Changes to a nanobody against importin beta-like SAD2

The target was importin beta-like SAD2 isoform X1 from Ipomoea nil: MNEVENEDLVSTLETIVDKFGEEMAPYALGLCQNLAAAFWKCINTAEADDPGALAAVGCLRAISTILESVSRLPHLFEQIEPTLFPIMRRMLTSDGQDVYEEVLEIVSYMTFYSPKISMNMWSLWPLMMEALADGAIDYFPNILVPLDNYMSRSTEHDLNYHG

The starting nanobody, numbered sequentially along its chain: QVQLQESGGGLVQAGGSLRLSCAASGNSLSVADLGWYRQAPGKEREFVAAILGSGSTYYADSVKGRFTISRDNAKNTVYLQMNSLKPEDTAVYYCASLVRNYWGQGTQVTVSS

This is the structural model for those sequences.
């Protein structure tokens, strides 16, 4: 039931994104702030087998959909980052096991589309490396994406592969 | 909207080769990092290979040395060259985005002994 509702939410947002595109920009920060607040409410009231954990997944997936919708406006990522960073920092530990894939997706958007990787975002690198070393085998392909984004930004090979 | 379209599957004798193709279209992030997964009947889908926007490649241990993933950036197409095929490689092969839950419809590879 809740997984079906989360799929419907994400599908609805994708439809809205397709229709409105960059017109989402005036609302993106506020929506992310509201979704982040909802996420924390779910996490802070959730038990191990609580439906609240599924609602938390939905919040994070909705945030990713918003980030995708404003991907052509990289300055917004800098404005949104303070709202998302506490989530990424806490959930990239063992506390975030239930939402790790969704958090990695958000990290991927932040590191791919932001104009540069901030010091706060760089501080997530050790957390991700620790997770990989701890045998995040089930998440191996998912963690590759943000790691590749970080590596591309930190070397001479950070030249634009898109030409 | 992300679209992934596989081709190149078929029937092949053990020891033979096949090349799978995945034509991708969609937003930049979702098509930058692509992978191949496979699923044999009655088994869970498993990771096969990935190629990232940087050009870095990764392989499952079971295919390392036999399979090669590559990309033509101009065509936005990813290839999986499968050599020295074994009957245990028989599966439906799926192209997938590594970022989001976007999957192709799959292409059947059957390796006969």
């Amino acid at each position: 039931m809740n997984e079906v509702e989360n799929e419907d939410l994400v599908s609805t947002l994708e439809t809205i994104v397709d229709k409105f595109g960059e017109e989402m920009a005036p609302y993106a920060l506020g929506l992310c702030q509201n979704l982040a607040a909802a996420f924390w409410k779910c996490i802070n009231t959730a038990e191990a087998d609580d439906p609240g954990a599924l609602a938390a997944v939905g919040c994070l997936r909705a945030i990713s959909t918003i980030l995708e919708s404003v991907s052509r406006l990289p300055h917004l990522f800098e404005q949104i980052e303070p709202t998302l960073f506490p989530i990424m920092r806490r959930m990239l530990t063992s506390d975030g096991q239930d939402v790790y894939e969704e958090v990695l997706e958000i990290v991927s958007y932040m590191t791919f589309y932001s104009p540069k990787i901030s010091m706060n975002m760089w501080s997530l690198w050790p957390l991700m490396m620790e997770a990989l070393a701890d045998g995040a085998i089930d998440y191996f392909p998912n963690i590759l994406v943000p790691l590749d984004n970080y590596m591309s930004r930190s070397t001479e090979h950070d030249l634009n592969y898109h030409g | 909207q992300v679209q992934l379209q596989e081709s190149g599957g078929g029937l092949v004798q053990a020891g033979g080769s096949l090349r799978l193709s995945c034509a991708a279209s969609g937003n930049s992030l979702s098509v930058a990092d692509l992978g191949w997964y496979r699923q044999a009947p009655g088994k869970e889908r498993e990771f096969v290979a990935a190629i990232l926007g940087s050009g870095s490649t990764y392989y499952a241990d079971s295919v390392k040395g036999r399979f090669t993933i590559s990309r033509d950036n101009a065509k936005n197409t990813v290839y999986l060259q499968m050599n020295s095929l074994k009957p245990e490689d028989t599966a439906v092969y799926y192209c997938a985005s590594l970022v989001r839950n976007y999957w192709g419809q799959g292409t059947q590879v059957t390796v006969s002994s």

All structures and outcomes here were computed predictions, not measurements.

1. The first mutant was L29Y+L52I. In the starting nanobody, the initial reference, CDR1 Leu29 nestled among target Ser108, Tyr109, Phe112 and Tyr113, while CDR2 Leu52 lay against target Leu144 and Asp148. Computed binding went down, and no reliable binding mode emerged. Tyrosine's bulk or isoleucine's different branching may have spoiled a close fit.

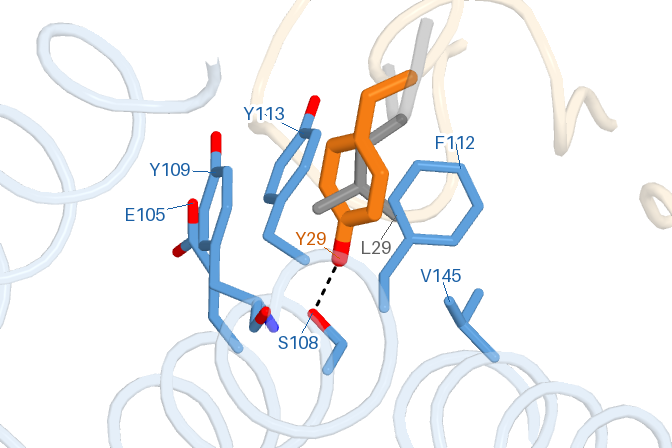
L29Y near target Tyr109, Phe112 and Tyr113, with the old side chain gray, the new one orange and target residues blue. Each close-up shows one of several predicted models, with close polar atoms joined by dashes; the description keeps to bonds found in a majority of the models.

2. R100S replaced a CDR3 arginine that formed salt bridges with target Glu14, Glu68 and Glu105 and a hydrogen bond with Thr65. The mutant came out behind in the prediction, its placement uncertain. Short, neutral serine probably could neither reach those glutamates nor balance their charge.

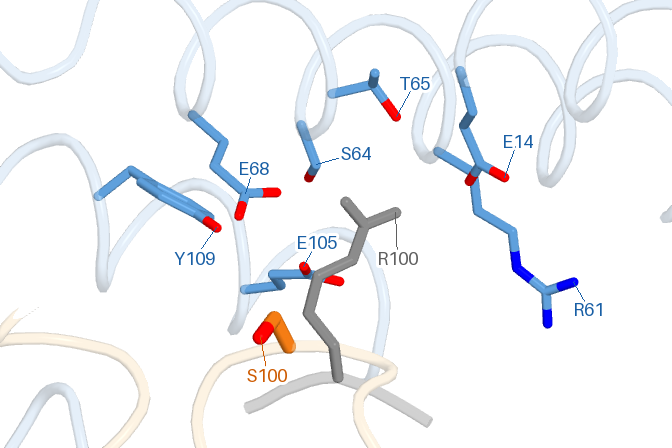
R100S among target Glu14, Thr65, Glu68 and Glu105.

3. L52N+G53F altered CDR2, where Leu52 rested on target Leu144 and Asp148, and Gly53 grazed Asp148. The pair was computed to be unfavorable and gave no dependable complex. Lost hydrophobic contact or crowding by the new ring could have been responsible.

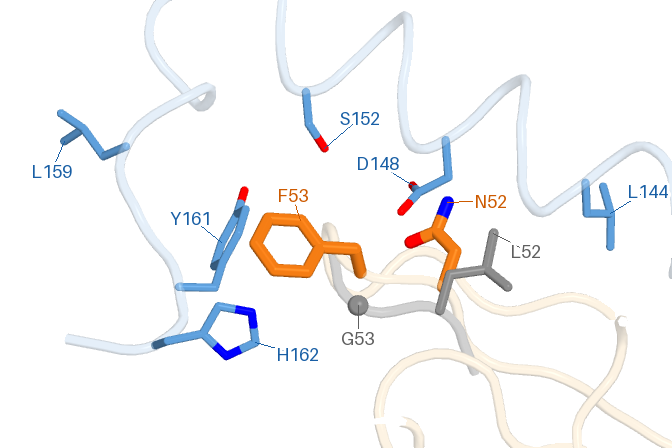
L52N+G53F laid onto the reference pose, near target Leu144, Asp148 and Ser152.

4. G53L+V99H changed the same glycine beside target Asp148, along with CDR3 Val99, which contacted target Val145. Computed binding held about level, and the reference was retained. Leu53 only brushed target Phe112 and Asp148, whereas His99 lay against Glu105 and Tyr109 and hydrogen-bonded to the latter. Binder Arg100 lost its salt bridge to target Glu14, so gains and losses may have cancelled.

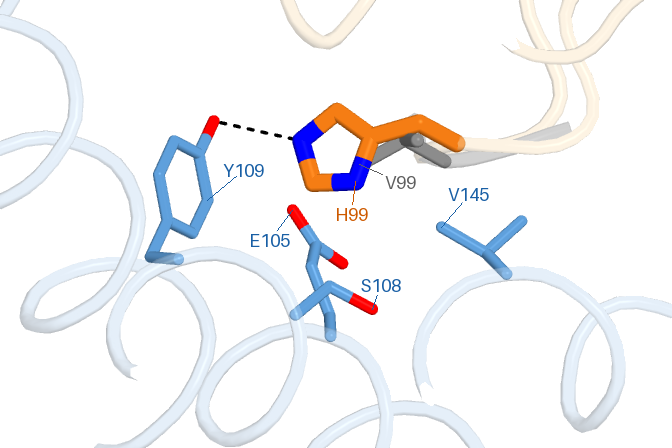
V99H with target Glu105, Tyr109 and Val145.

5. Y58A removed a CDR2 aromatic ring that leaned on target Leu144. The prediction was essentially unchanged, and the change was not kept. Ala58 scarcely reached Leu144, suggesting that the ring's contact had contributed little.

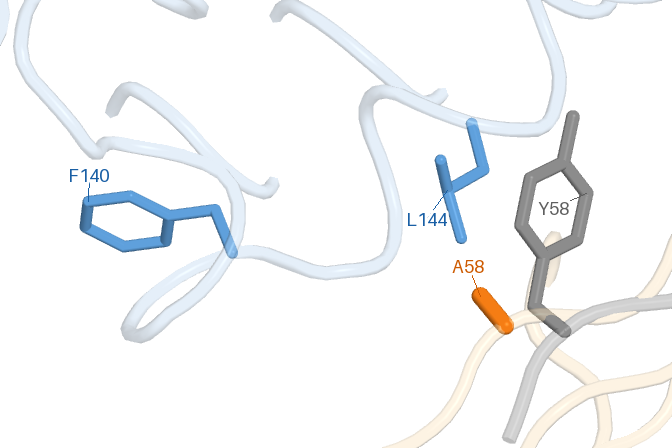
Y58A beside target Phe140 and Leu144.

6. V99E put an acid in place of the CDR3 valine touching target Val145. Computed binding fell, with no trustworthy pose. Glutamate likely suited neither the hydrophobic Val145 nor the nearby target Glu105, a site where largely neutral histidine had been accommodated.

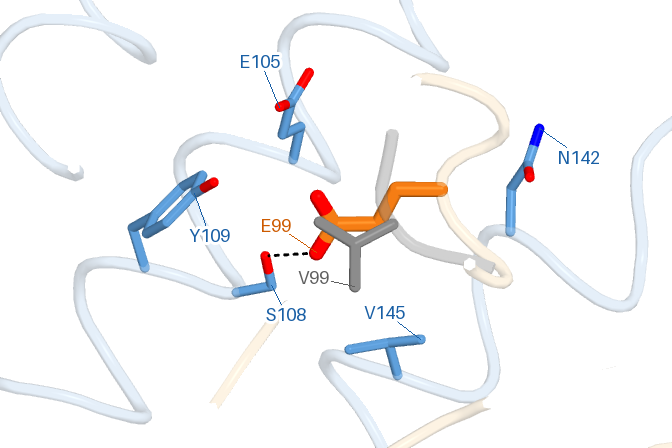
V99E near target Glu105, Tyr109 and Val145.

7. S54K+Y102T changed two loops. CDR2 Ser54 hydrogen-bonded to target Asp148 through both backbone and side chain, while CDR3 Tyr102 lightly touched target Glu68. The mutant came out behind in the prediction and could not be placed reliably. Lysine's charge may have been a poor substitute for serine's short-range hydrogen bonding, although Thr102 could also have mattered.

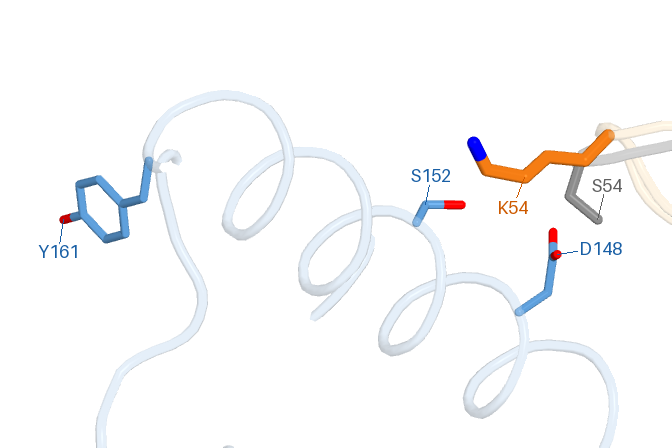
S54K with target Asp148, Ser152 and Tyr161.

8. V99N+R100H replaced the CDR3 valine on target Val145 and the arginine bridging target Glu14, Glu68 and Glu105. Computed binding dropped, leaving the new contacts uncertain. Loss of a long, positive side chain was a plausible cause, as with R100S, but the effect of Asn99 could not be separated.

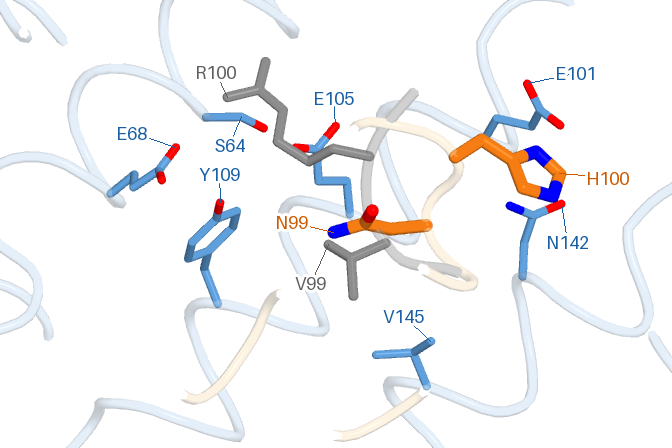
V99N+R100H among target Glu68, Glu105 and Val145.

9. S54T+S56G altered two CDR2 serines, the first hydrogen-bonded to target Asp148 and the second just reaching it. These changes were computed to be unfavorable, and no clear binding mode remained. Threonine's extra methyl group might have disturbed the hydrogen bonds, or glycine might have loosened the loop.

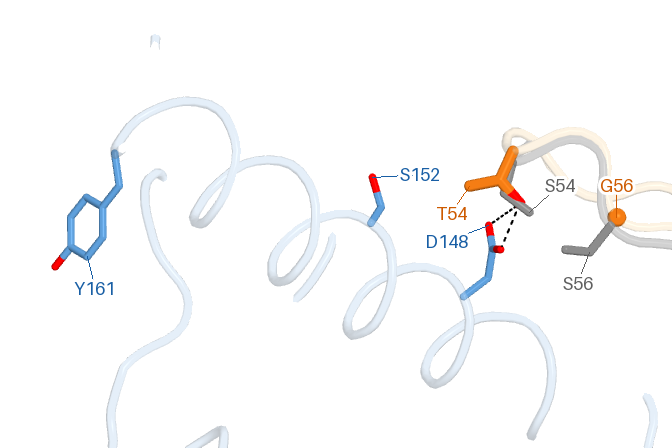
S54T+S56G near target Asp148, Ser152 and Tyr161.

10. D33A shortened a CDR1 aspartate that sat against target Val145, close to target Asp148. Computed binding went up sharply, and this mutant became the reference. Ala33 kept the Val145 contact, and binder Ser30 replaced Asn27 as a hydrogen-bond partner of target Glu68. The likely reason for the gain was relief of repulsion between the two aspartates.

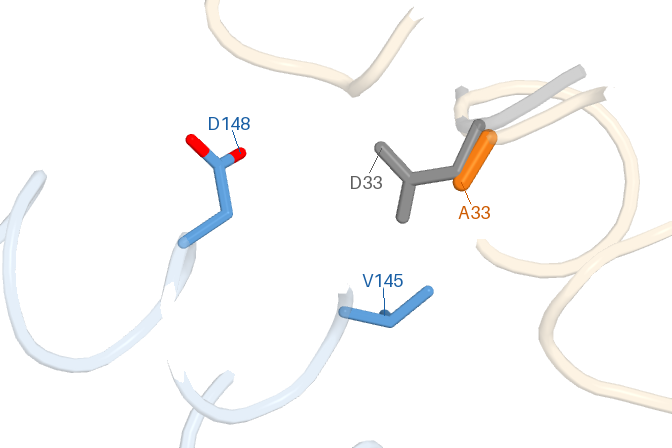
D33A beside target Val145 and Asp148.

11. S28P+Y102H changed two lightly engaged residues: CDR1 Ser28 now skimmed target Glu68 and Tyr113, and CDR3 Tyr102 grazed Glu68. The mutant came out ahead in the prediction, and both changes were carried forward. Pro28 settled against target Phe112, while His102 made no lasting contact. Binder Asn27 gained hydrogen bonds to target Glu68 and Tyr113, although Ser30 lost its bond to Glu68 and Arg100 its contact with target Tyr109. Proline may have steadied CDR1 in a useful shape, but neither change was tested alone.

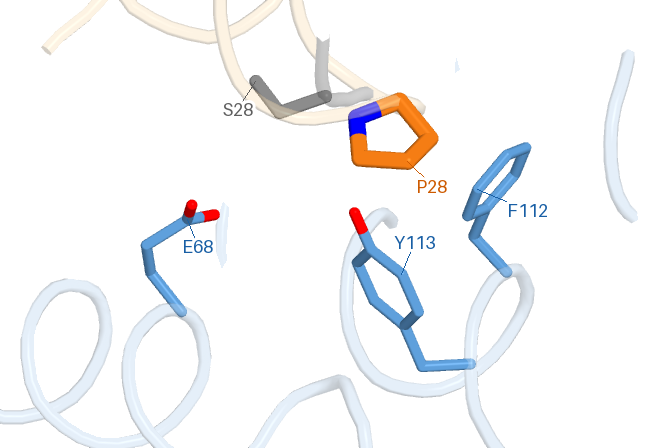
S28P with target Glu68, Phe112 and Tyr113.

12. A33N put an amide at the CDR1 position touching target Val145. It was computed to be favorable and entered the reference. Asn33 still lay on Val145, so the contacts did not explain the gain. Since asparagine resembles aspartate in size, the result suggested that charge had been the original problem.

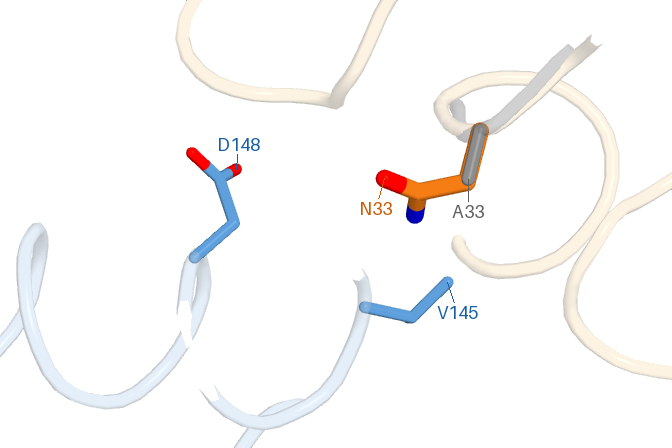
A33N beside target Val145 and Asp148.

13. L34M+N101R changed CDR1 Leu34, which had no consistent target contact, and CDR3 Asn101, which only brushed target Glu101. Computed binding hardly moved, and the reference stood. Arg101 formed a salt bridge with Glu101, while Met34 remained uninvolved. The bridge may have added little, or methionine may have offset it.

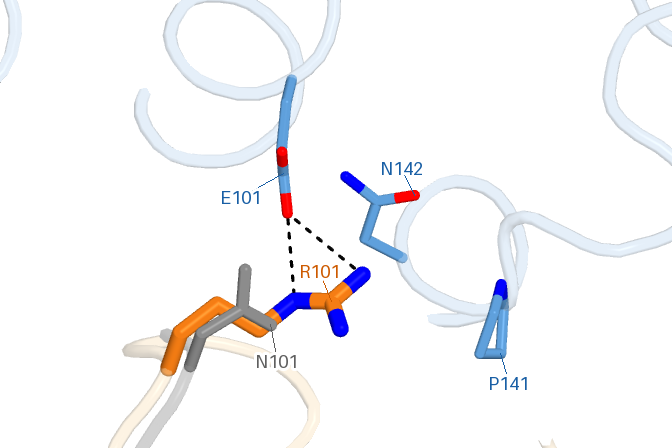
N101R near target Glu101, Pro141 and Asn142.

14. S30L+N101R paired the same change beside target Glu101 with replacement of CDR1 Ser30, which faintly contacted target Tyr109. Computed binding rose, making this the new reference. Leu30 pressed against Tyr109, and Arg101 again bridged to Glu101. Target Glu68 exchanged its hydrogen bond with binder Asn27 for one with the Gln1 backbone. Comparison with the previous mutant pointed toward leucine's hydrophobic contact, though S30L was never isolated.

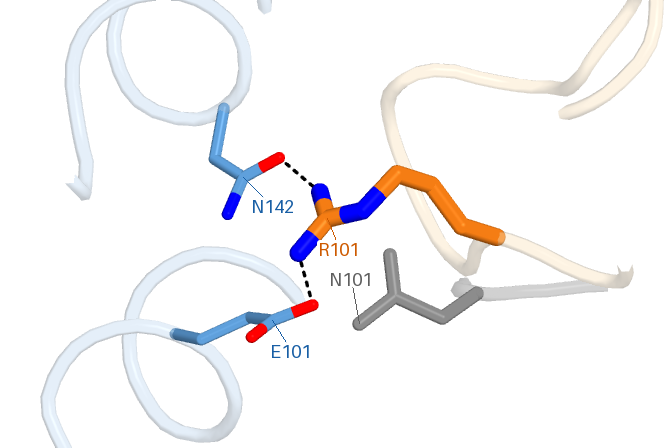
N101R with target Glu101 and Asn142.

15. L29F+N33K enlarged two CDR1 residues: Leu29, set among target Ser108, Tyr109, Phe112 and Tyr113, and Asn33, on target Val145. The mutant came out far behind in the prediction, lacked a credible pose and was dropped. Both mutants with an aromatic residue at position 29 had now fared poorly, hinting at limited room, but each carried a second change. Here, long, charged lysine may also have fitted badly against Val145.

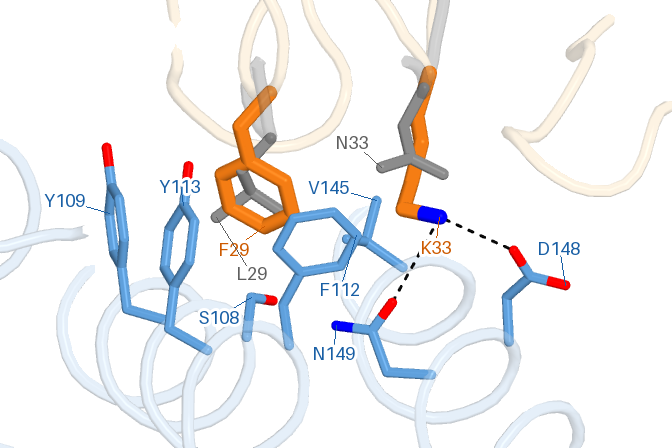
L29F+N33K near target Tyr109, Phe112, Tyr113, Val145 and Asp148.

The best design overall was mutant 14, which carried S28P+S30L+D33N+N101R+Y102H. It came out far ahead of the starting nanobody in the prediction, with a confidently modelled interface.

Its sequence: QVQLQESGGGLVQAGGSLRLSCAASGNPLLVANLGWYRQAPGKEREFVAAILGSGSTYYADSVKGRFTISRDNAKNTVYLQMNSLKPEDTAVYYCASLVRRHWGQGTQVTVSS

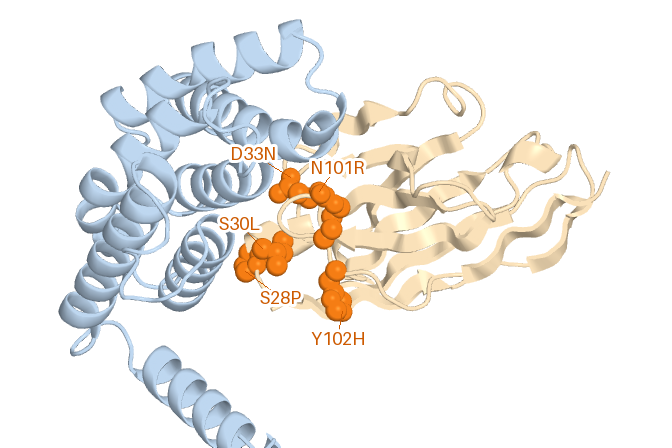
The final complex, with the target pale blue, the binder pale orange and side chains that differ from the start as orange spheres.

The predictions favored a binder with nonaromatic, hydrophobic side chains against the target's Tyr109, Phe112 and Tyr113. Binder Leu29 was central there, flanked by Pro28 and Leu30. Against target Val145 they favored a compact, neutral residue at binder position 33, with asparagine ahead of alanine. Binder Phe47, Leu52, Leu98 and Val99 covered the hydrophobic patch of target Pro141, Leu144 and Val145, while the ring of binder Tyr58 appeared dispensable.

For the target's acidic residues, the predictions favored long, positive Arg100 facing Glu105 and small, hydrogen-bonding Ser54 at Asp148. Binder Arg101 added a salt bridge of uncertain value. They disfavored acids at binder positions 33 and 99 and the loss of Arg100. On the weaker evidence of paired changes, they also argued against aromatic rings at position 29, lysine at 33, and replacing Leu52 or Ser54.